# Mutating an antibody Fv against a bacterial anti-sigma factor antagonist

The starting design was an antibody Fv that sat across a helix and a nearby loop of its target, a bacterial anti-sigma factor antagonist. All structures and outcomes here are computed predictions, untested by experiment.

Target sequence: MPMKINRRQQNGVTILDLSGTITVGEGDIELREAVNDEMENGTRNLLLNCASVTTIDSAGVGGLVSSYTTAQKRGGNLKLLNLSQRANNLLVITKLMSVFEIHDDEKEAVASF

Starting design: VH: QVQLKESGPGLVAPSQSLSITCTVSGFSLTRYSVNWVRQPPGKGLEWLGMILSGGIPLYNSALKSRLSISKDNSKSQVFLKMNSLHTDDTARYYCARNERNAMAYWGQGTTLTVSS VL: DIQMTQSPASLSASVGETVTITCRASGNVLDLVAWYQQKQGKSPQLLVYYADNLADGVPSRFSGSGSGTQYSLKINSLQPEDFGSYYCQHSLLIPHTFGGGTKLEIK

Co-folded model of the target and the binder:
Amino acid sequence: MPMKINRRQQNGVTILDLSGTITVGEGDIELREAVNDEMENGTRNLLLNCASVTTIDSAGVGGLVSSYTTAQKRGGNLKLLNLSQRANNLLVITKLMSVFEIHDDEKEAVASF
Amino acid sequence: QVQLKESGPGLVAPSQSLSITCTVSGFSLTRYSVNWVRQPPGKGLEWLGMILSGGIPLYNSALKSRLSISKDNSKSQVFLKMNSLHTDDTARYYCARNERNAMAYWGQGTTLTVSS
Amino acid sequence: DIQMTQSPASLSASVGETVTITCRASGNVLDLVAWYQQKQGKSPQLLVYYADNLADGVPSRFSGSGSGTQYSLKINSLQPEDFGSYYCQHSLLIPHTFGGGTKLEIK
Repeated sequence: MPMKINRRQQNGVTILDLSGTITVGEGDIELREAVNDEMENGTRNLLLNCASVTTIDSAGVGGLVSSYTTAQKRGGNLKLLNLSQRANNLLVITKLMSVFEIHDDEKEAVASF
Repeated sequence: QVQLKESGPGLVAPSQSLSITCTVSGFSLTRYSVNWVRQPPGKGLEWLGMILSGGIPLYNSALKSRLSISKDNSKSQVFLKMNSLHTDDTARYYCARNERNAMAYWGQGTTLTVSS
Repeated sequence: DIQMTQSPASLSASVGETVTITCRASGNVLDLVAWYQQKQGKSPQLLVYYADNLADGVPSRFSGSGSGTQYSLKINSLQPEDFGSYYCQHSLLIPHTFGGGTKLEIK
């Protein structure tokens, strides 16, 4: 199913609650567009909540890296919350885990900005 | 004021084990990853690994079999352990805070000499 | 592993000259390149992050550039305090390898 994104704010941090899949031609495009829109509208502290993301593929990892670099180019910061074990394993296998700050507690993640 | 300070044994015999402690202040280890970097005398910098804010260690594959990185968040300490030391492990060892995939804050480093 | 081939290994230049140090990555590193300056006996200091952003407090005579596999550090109007060693590093894939370094000597 297509990815859905719900936006909320907590203590100056914009949180995007992602649900569904981050895969080629679906969730990856929607993710990149949402992050671009946030940065264009002045957002600088962005937290991606992945608790309801069920599937991610190599295009989805590319989307996460692209979103991170977009935030960096705009002087912002992008962090990940609640990655599944599968997503963590994919980041380990691809050797990209070090690119991201990954949290498993929202209060702690929000305080990290 | 962000600070990192390395402390270690200074001199160790070959085949023994090394333990270096990085004590940090001015930031929480739950919020920032920390890198380990070494520099042999007169030579360049070598990335050894890092520990992520969530506690997952990542290692340079060339050293992974001998290397262990861990931390104690409540004591603000990061630990580097290395087994089976060689004279080639003689170097200055640094810890550095990771932020935005770069290291703006470094410790002063501690020298390890491996000599019989 | 991605290797960073840094050149030149050593360089002599006069005060007021412009110098350029280059790093070639063995694979695309997506601009995740940092440059460090190390003065003798001191810890490295960050000059540039994300290929072309100056770190706080770094003089504007330093600049980074590049994309893909080719990256450069440029020092305009070289000053006596710029003497030392310079290193590039990528941070895309682990290990986060450094270039071999460039020793800059002032004539």

Numbering is sequential along each chain, not by an antibody scheme. Light-chain CDR-L3 lay along the target's Lys95–Ser98 loop segment, with heavy-chain CDR-H2 beside Met97 and Ser98. CDR-H3 and light-chain Tyr50 met the target helix at Tyr68, Thr69, Gln72 and Lys73. Each trial was built on the best design so far, called the reference, and compared with it.

## Trial 1: heavy-chain L58R and R100Y

Heavy-chain L58R with R100Y was predicted to hurt binding badly. Leu58 in CDR-H2 had rested against the target's Ser98, and Arg100 in CDR-H3 against its Gln72. The variant could not be placed reliably, so neither mutation could be singled out. Both were discarded.

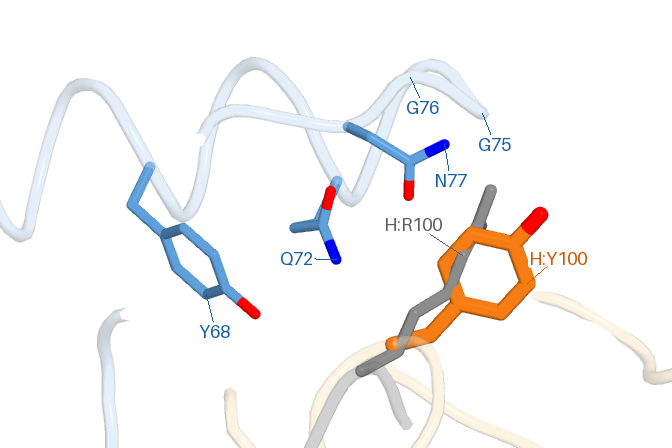
Heavy-chain R100Y near the target's Tyr68, Gln72 and Asn77, with the old side chain gray, the new one orange and target residues blue. Each close-up shows one of several predicted models, with close polar atoms joined by dashes; the text goes by what most predictions agree on, which may be fewer bonds.

## Trial 2: heavy-chain L58Y

Heavy-chain L58Y probably brought a large loss in predicted affinity. Leucine's contact with the target's Ser98 gave way to an uncertain pose. The spot may have had little room for an aromatic ring, and the reference kept leucine.

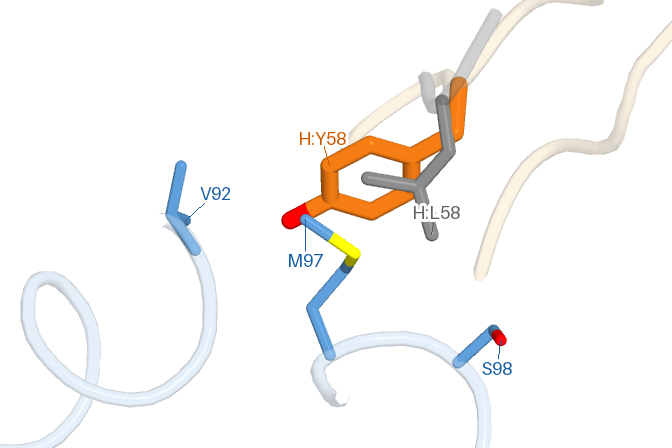
Heavy-chain L58Y near the target's Met97 and Ser98.

## Trial 3: heavy-chain N101R and light-chain S91V

In the modelled complex, the variant with heavy-chain N101R and light-chain S91V bound far less favorably than the reference. Asn101 in CDR-H3 had hydrogen-bonded to the target's Tyr68 and Val99 backbone. Arginine kept those bonds and also reached the Ser98 backbone, while Val91 lost serine's faint contact with that loop. Elsewhere, light-chain Asp1 gained a salt bridge to the target's Lys95, but heavy-chain contacts with Ala111 and Met97 disappeared. Added polar contacts were no guarantee of improvement, and the pair was dropped.

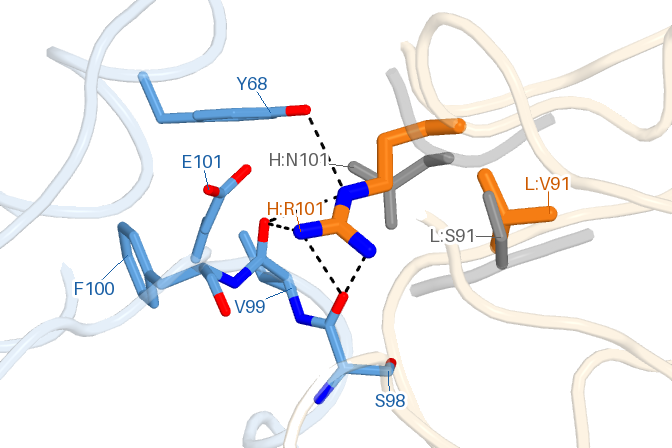
Heavy-chain N101R and light-chain S91V near the target's Tyr68, Ser98 and Val99.

## Trial 4: light-chain L32T and L92Y

Next to the reference, the light-chain L32T and L92Y variant was predicted to bind far worse. Leu32 in CDR-L1 and Leu92 in CDR-L3 had covered the target's Val99 and Leu96, respectively. Adding hydroxyl groups to this greasy patch may have been costly, but no dependable pose emerged to show it. Both leucines stayed.

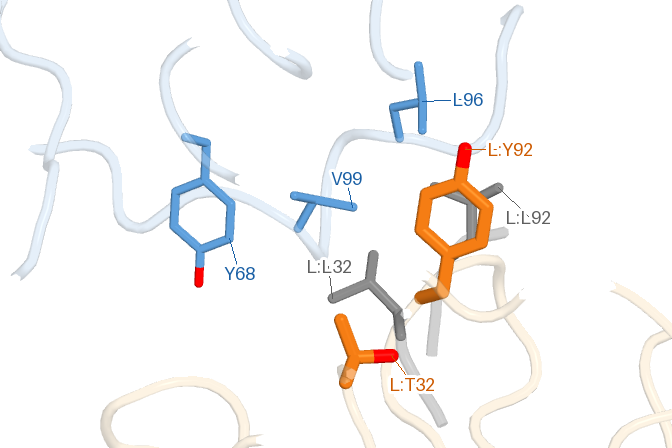
Light-chain L32T and L92Y near the target's Tyr68, Leu96 and Val99.

## Trial 5: heavy-chain R31Y and N101Y

When heavy-chain R31Y and N101Y were introduced, the predicted complex was much weaker. Arg31 in CDR-H1 had touched the target's Ala111 and Ser112, and Asn101 had bridged its helix and loop. Tyrosine could hardly copy that compact amide bridge, though the paired mutations and unreliable pose left the cause open. Neither was kept.

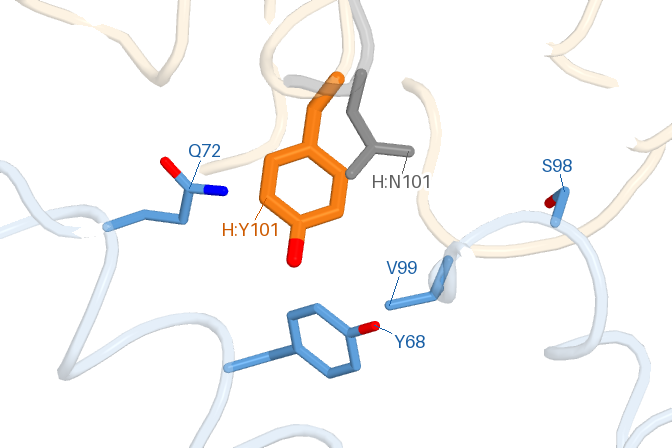
Heavy-chain N101Y near the target's Tyr68, Gln72 and Val99.

## Trial 6: light-chain L92I and I94P

For light-chain L92I with I94P, the computed verdict was a large loss. Leu92 had contacted the target's Leu96, and Ile94 had formed a backbone-to-backbone hydrogen bond with its Lys95. Proline lacks a backbone NH and restricts loop shape, while isoleucine branches close to the backbone. Either could have disturbed CDR-L3, but the pose was too uncertain to tell. The reference stood.

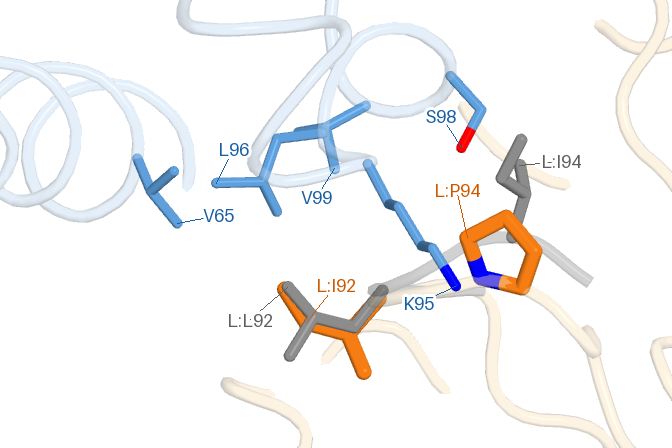
Light-chain L92I and I94P near the target's Lys95, Leu96 and Val99.

## Trial 7: light-chain L92V

Light-chain L92V was predicted to hurt binding. Where leucine had pressed against the target's Leu96, valine only grazed the loop, and light-chain Ile94 lost its backbone bond to Lys95. Valine was probably too short to seat CDR-L3, and it was rejected.

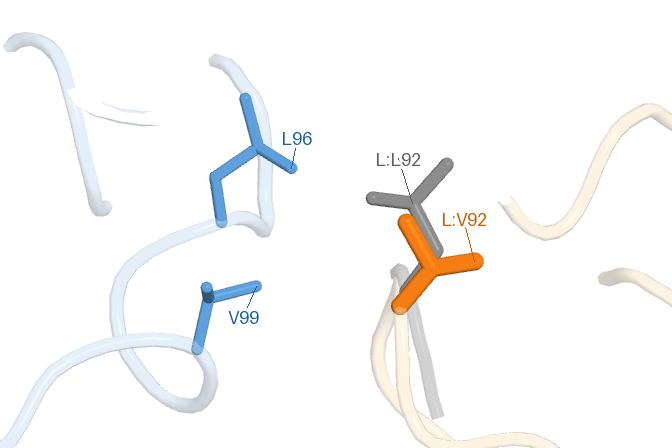
Light-chain L92V near the target's Leu96 and Val99.

## Trial 8: light-chain L93Q

Light-chain L93Q probably gave a large gain in predicted affinity. Leucine had lain against the target's Lys95 and Leu96, whereas glutamine touched only Lys95. The wider interface shifted too: light-chain Asp31 gained a salt bridge to the target's Lys73, light-chain Leu30 met Val65, and heavy-chain Met50 met Ser98. Heavy-chain Arg31 and Ile56 lost their contacts. A polar side chain beside the lysine may have let the Fv settle better. This variant became the reference.

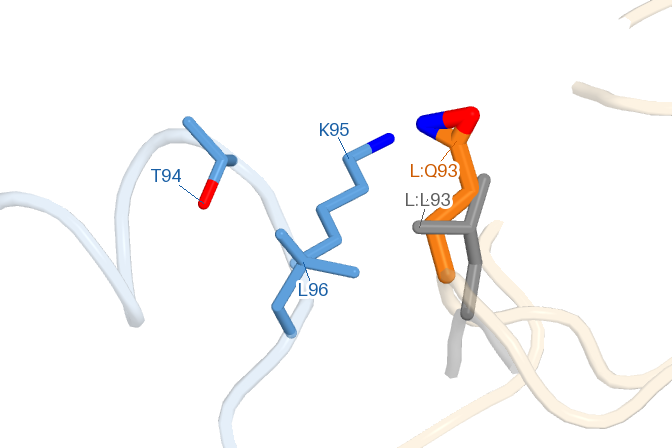
Light-chain L93Q near the target's Thr94, Lys95 and Leu96.

## Trial 9: heavy-chain E99Q and light-chain L92F

In the modelled complex, the variant with heavy-chain E99Q and light-chain L92F bound more favorably than the reference. Heavy-chain residue 99 made no lasting target contact in either form, and Phe92 covered the target's Val65 and Leu96 as leucine had. Light-chain Gln93 gained a hydrogen bond to the target's Thr94 backbone, and heavy-chain Arg31 gained one to the Ser112 backbone. Either the larger ring or the removed charge could have been responsible. Both mutations were carried forward.

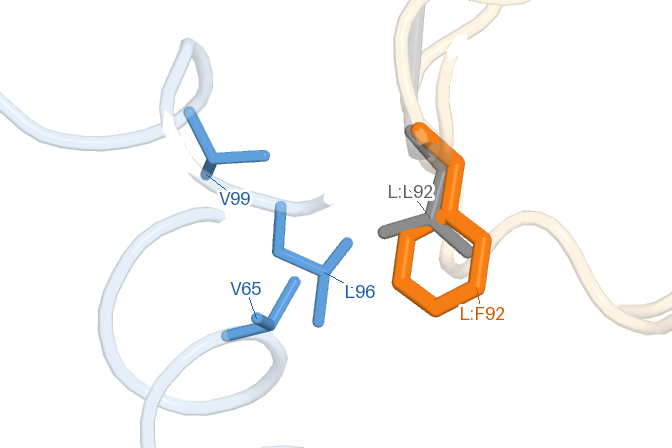
Light-chain L92F near the target's Val65, Leu96 and Val99.

## Trial 10: heavy-chain G54N

Next to the reference, the heavy-chain G54N variant was predicted to bind worse. Neither residue at this CDR-H2 position steadily touched the target. Heavy-chain Ile56 replaced Leu58 against the target's Met97, while light-chain Leu32 and Asn53 lost contact with Thr69 and Lys73. Glycine may have allowed a loop shape that positioned the whole Fv, so the effect looked indirect. Glycine stayed.

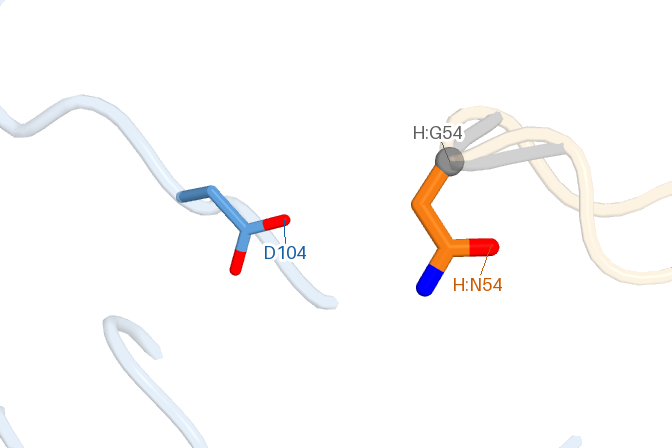
Heavy-chain G54N near the target's Asp104, with the old binder laid onto the new pose.

## Trial 11: heavy-chain S33A and light-chain F92L

When heavy-chain S33A and light-chain F92L were introduced, the predicted complex was about as tight as before. Heavy-chain residue 33 in CDR-H1 stayed clear of the target, and Leu92 retained the contacts with its Val65 and Leu96. Light-chain Gln93 lost its hold on Thr94 and Leu96, and heavy-chain Leu52 left Met97, at little apparent cost. Leucine thus seemed about as suitable as phenylalanine, unless S33A masked a difference. The reference was unchanged.

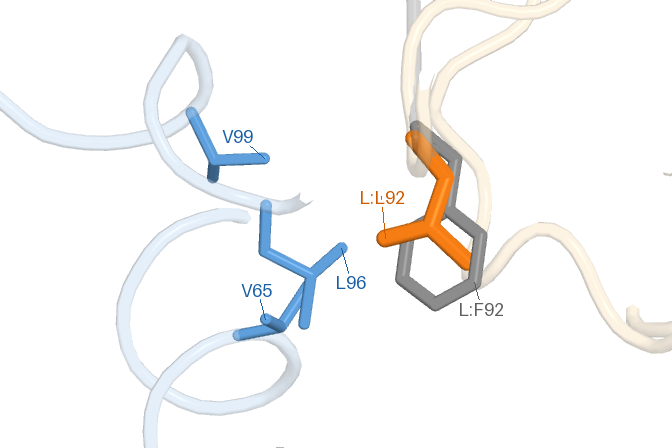
Light-chain F92L near the target's Val65, Leu96 and Val99.

## Trial 12: light-chain F92L and Q93I

For light-chain F92L with Q93I, the computed verdict was a large loss. Leu92 again covered the target's Val65 and Leu96. Ile93 leaned on Lys95 and Leu96, as the original leucine had, without glutamine's bond to the Thr94 backbone. Heavy-chain Arg31 also lost its bond to Ser112. Since trial 11 had tolerated F92L, Q93I was the likelier cause. That trial had also lost the Thr94 bond, so glutamine's polarity or shape probably mattered more than this particular bond. The pair was discarded.

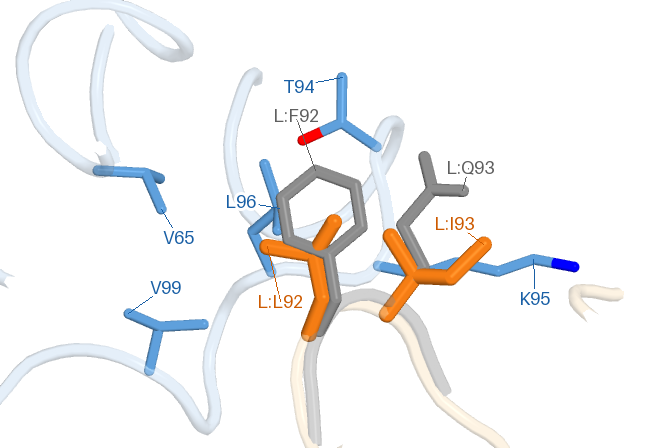
Light-chain F92L and Q93I near the target's Val65, Thr94, Lys95 and Leu96.

## Trial 13: light-chain D52E and S91A

Light-chain D52E with S91A was predicted neither to help nor to hurt binding appreciably. Glu52 in CDR-L2 preserved aspartate's salt bridge to the target's Lys73 and also lay against that side chain. Ala91, like serine, only brushed Val99. Small gains and losses elsewhere accompanied these conservative swaps. The flexible lysine apparently accepted either acid, and the reference stood.

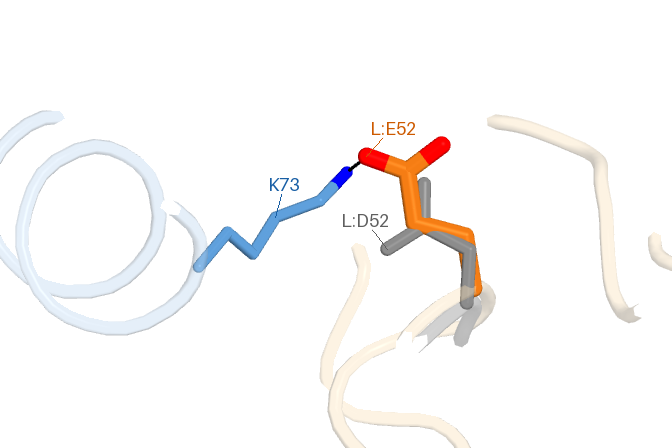
Light-chain D52E near the target's Lys73.

## Trial 14: light-chain L30F and V33L

Light-chain L30F with V33L, both in CDR-L1, probably gave a gain in predicted affinity. Leu30 had touched the target's Val65, and phenylalanine extended over Gly62 as well. Glycine leaves a flat patch on a helix that a ring can cover. Residue 33 had no steady target contact, though it could have reshaped the loop, so the credit remained shared. Heavy-chain Arg100 gained a hydrogen bond to the target's Gln72 backbone, while light-chain Asn53 lost some contact with Lys73. Both mutations entered the reference.

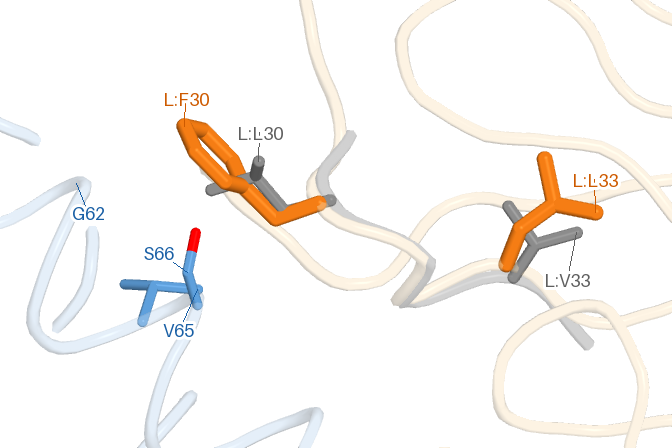
Light-chain L30F and V33L with the target's Gly62, Val65 and Ser66.

## Trial 15: heavy-chain N101S and light-chain F30E

In the modelled complex, the variant with heavy-chain N101S and light-chain F30E bound far less favorably than the reference. Ser101 still hydrogen-bonded to the target's Tyr68 but no longer reached the Val99 backbone. Glu30 left Gly62 uncovered and put a charge against nonpolar Val65. Heavy-chain Arg100 also lost a bond to the target's Asn77. Either mutation could have done the damage, and neither was kept.

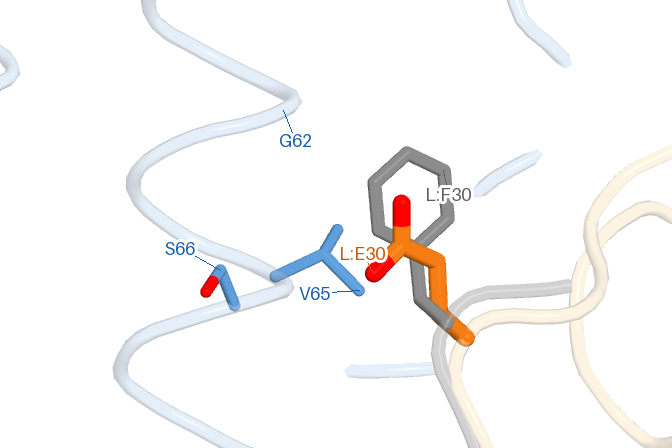
Light-chain F30E near the target's Gly62, Val65 and Ser66.

## The final design

The best design came from trial 14 and carried heavy-chain E99Q with light-chain L30F, V33L, L92F and L93Q. It was predicted to bind far better than the start, with a confidently modelled interface.

Final design: VH: QVQLKESGPGLVAPSQSLSITCTVSGFSLTRYSVNWVRQPPGKGLEWLGMILSGGIPLYNSALKSRLSISKDNSKSQVFLKMNSLHTDDTARYYCARNQRNAMAYWGQGTTLTVSS VL: DIQMTQSPASLSASVGETVTITCRASGNVFDLLAWYQQKQGKSPQLLVYYADNLADGVPSRFSGSGSGTQYSLKINSLQPEDFGSYYCQHSFQIPHTFGGGTKLEIK

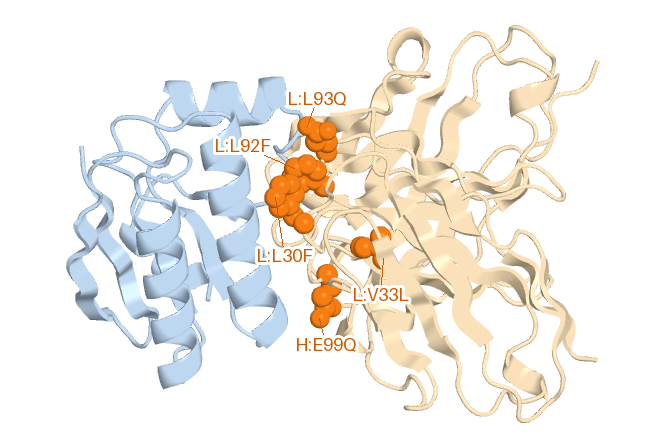
The final complex, with the target pale blue, the binder pale orange and side chains differing from the start as orange spheres.

## What this target wants from a binder

The predictions favored nonpolar cover for the target's Gly62, Val65, Leu96 and Val99, supplied by light-chain Phe30, Leu32 and either phenylalanine or leucine at 92. Heavy-chain Met50, Leu52 and Leu58 similarly covered the target's Met97–Ser98 stretch.

Around these patches, they favored polar partners. The clearest case was glutamine at light-chain 93, beside the target's Thr94 and Lys95. Acids at light-chain 31 and 52 paired with the target's Lys73, light-chain Ile94 bonded to the Lys95 backbone, and light-chain His96 bonded to Ser98. Heavy-chain Asn101 bridged the target's Tyr68 and Val99, while Arg100 reached Gln72, Gly76 and Asn77.

The predictions argued against tyrosine at heavy-chain 58, asparagine in place of heavy-chain Gly54, valine at light-chain 92 and aliphatic side chains at light-chain 93. On weaker evidence from paired mutations, they also disfavored replacing heavy-chain Asn101, placing proline at light-chain 94, and making light-chain 30 or 32 polar.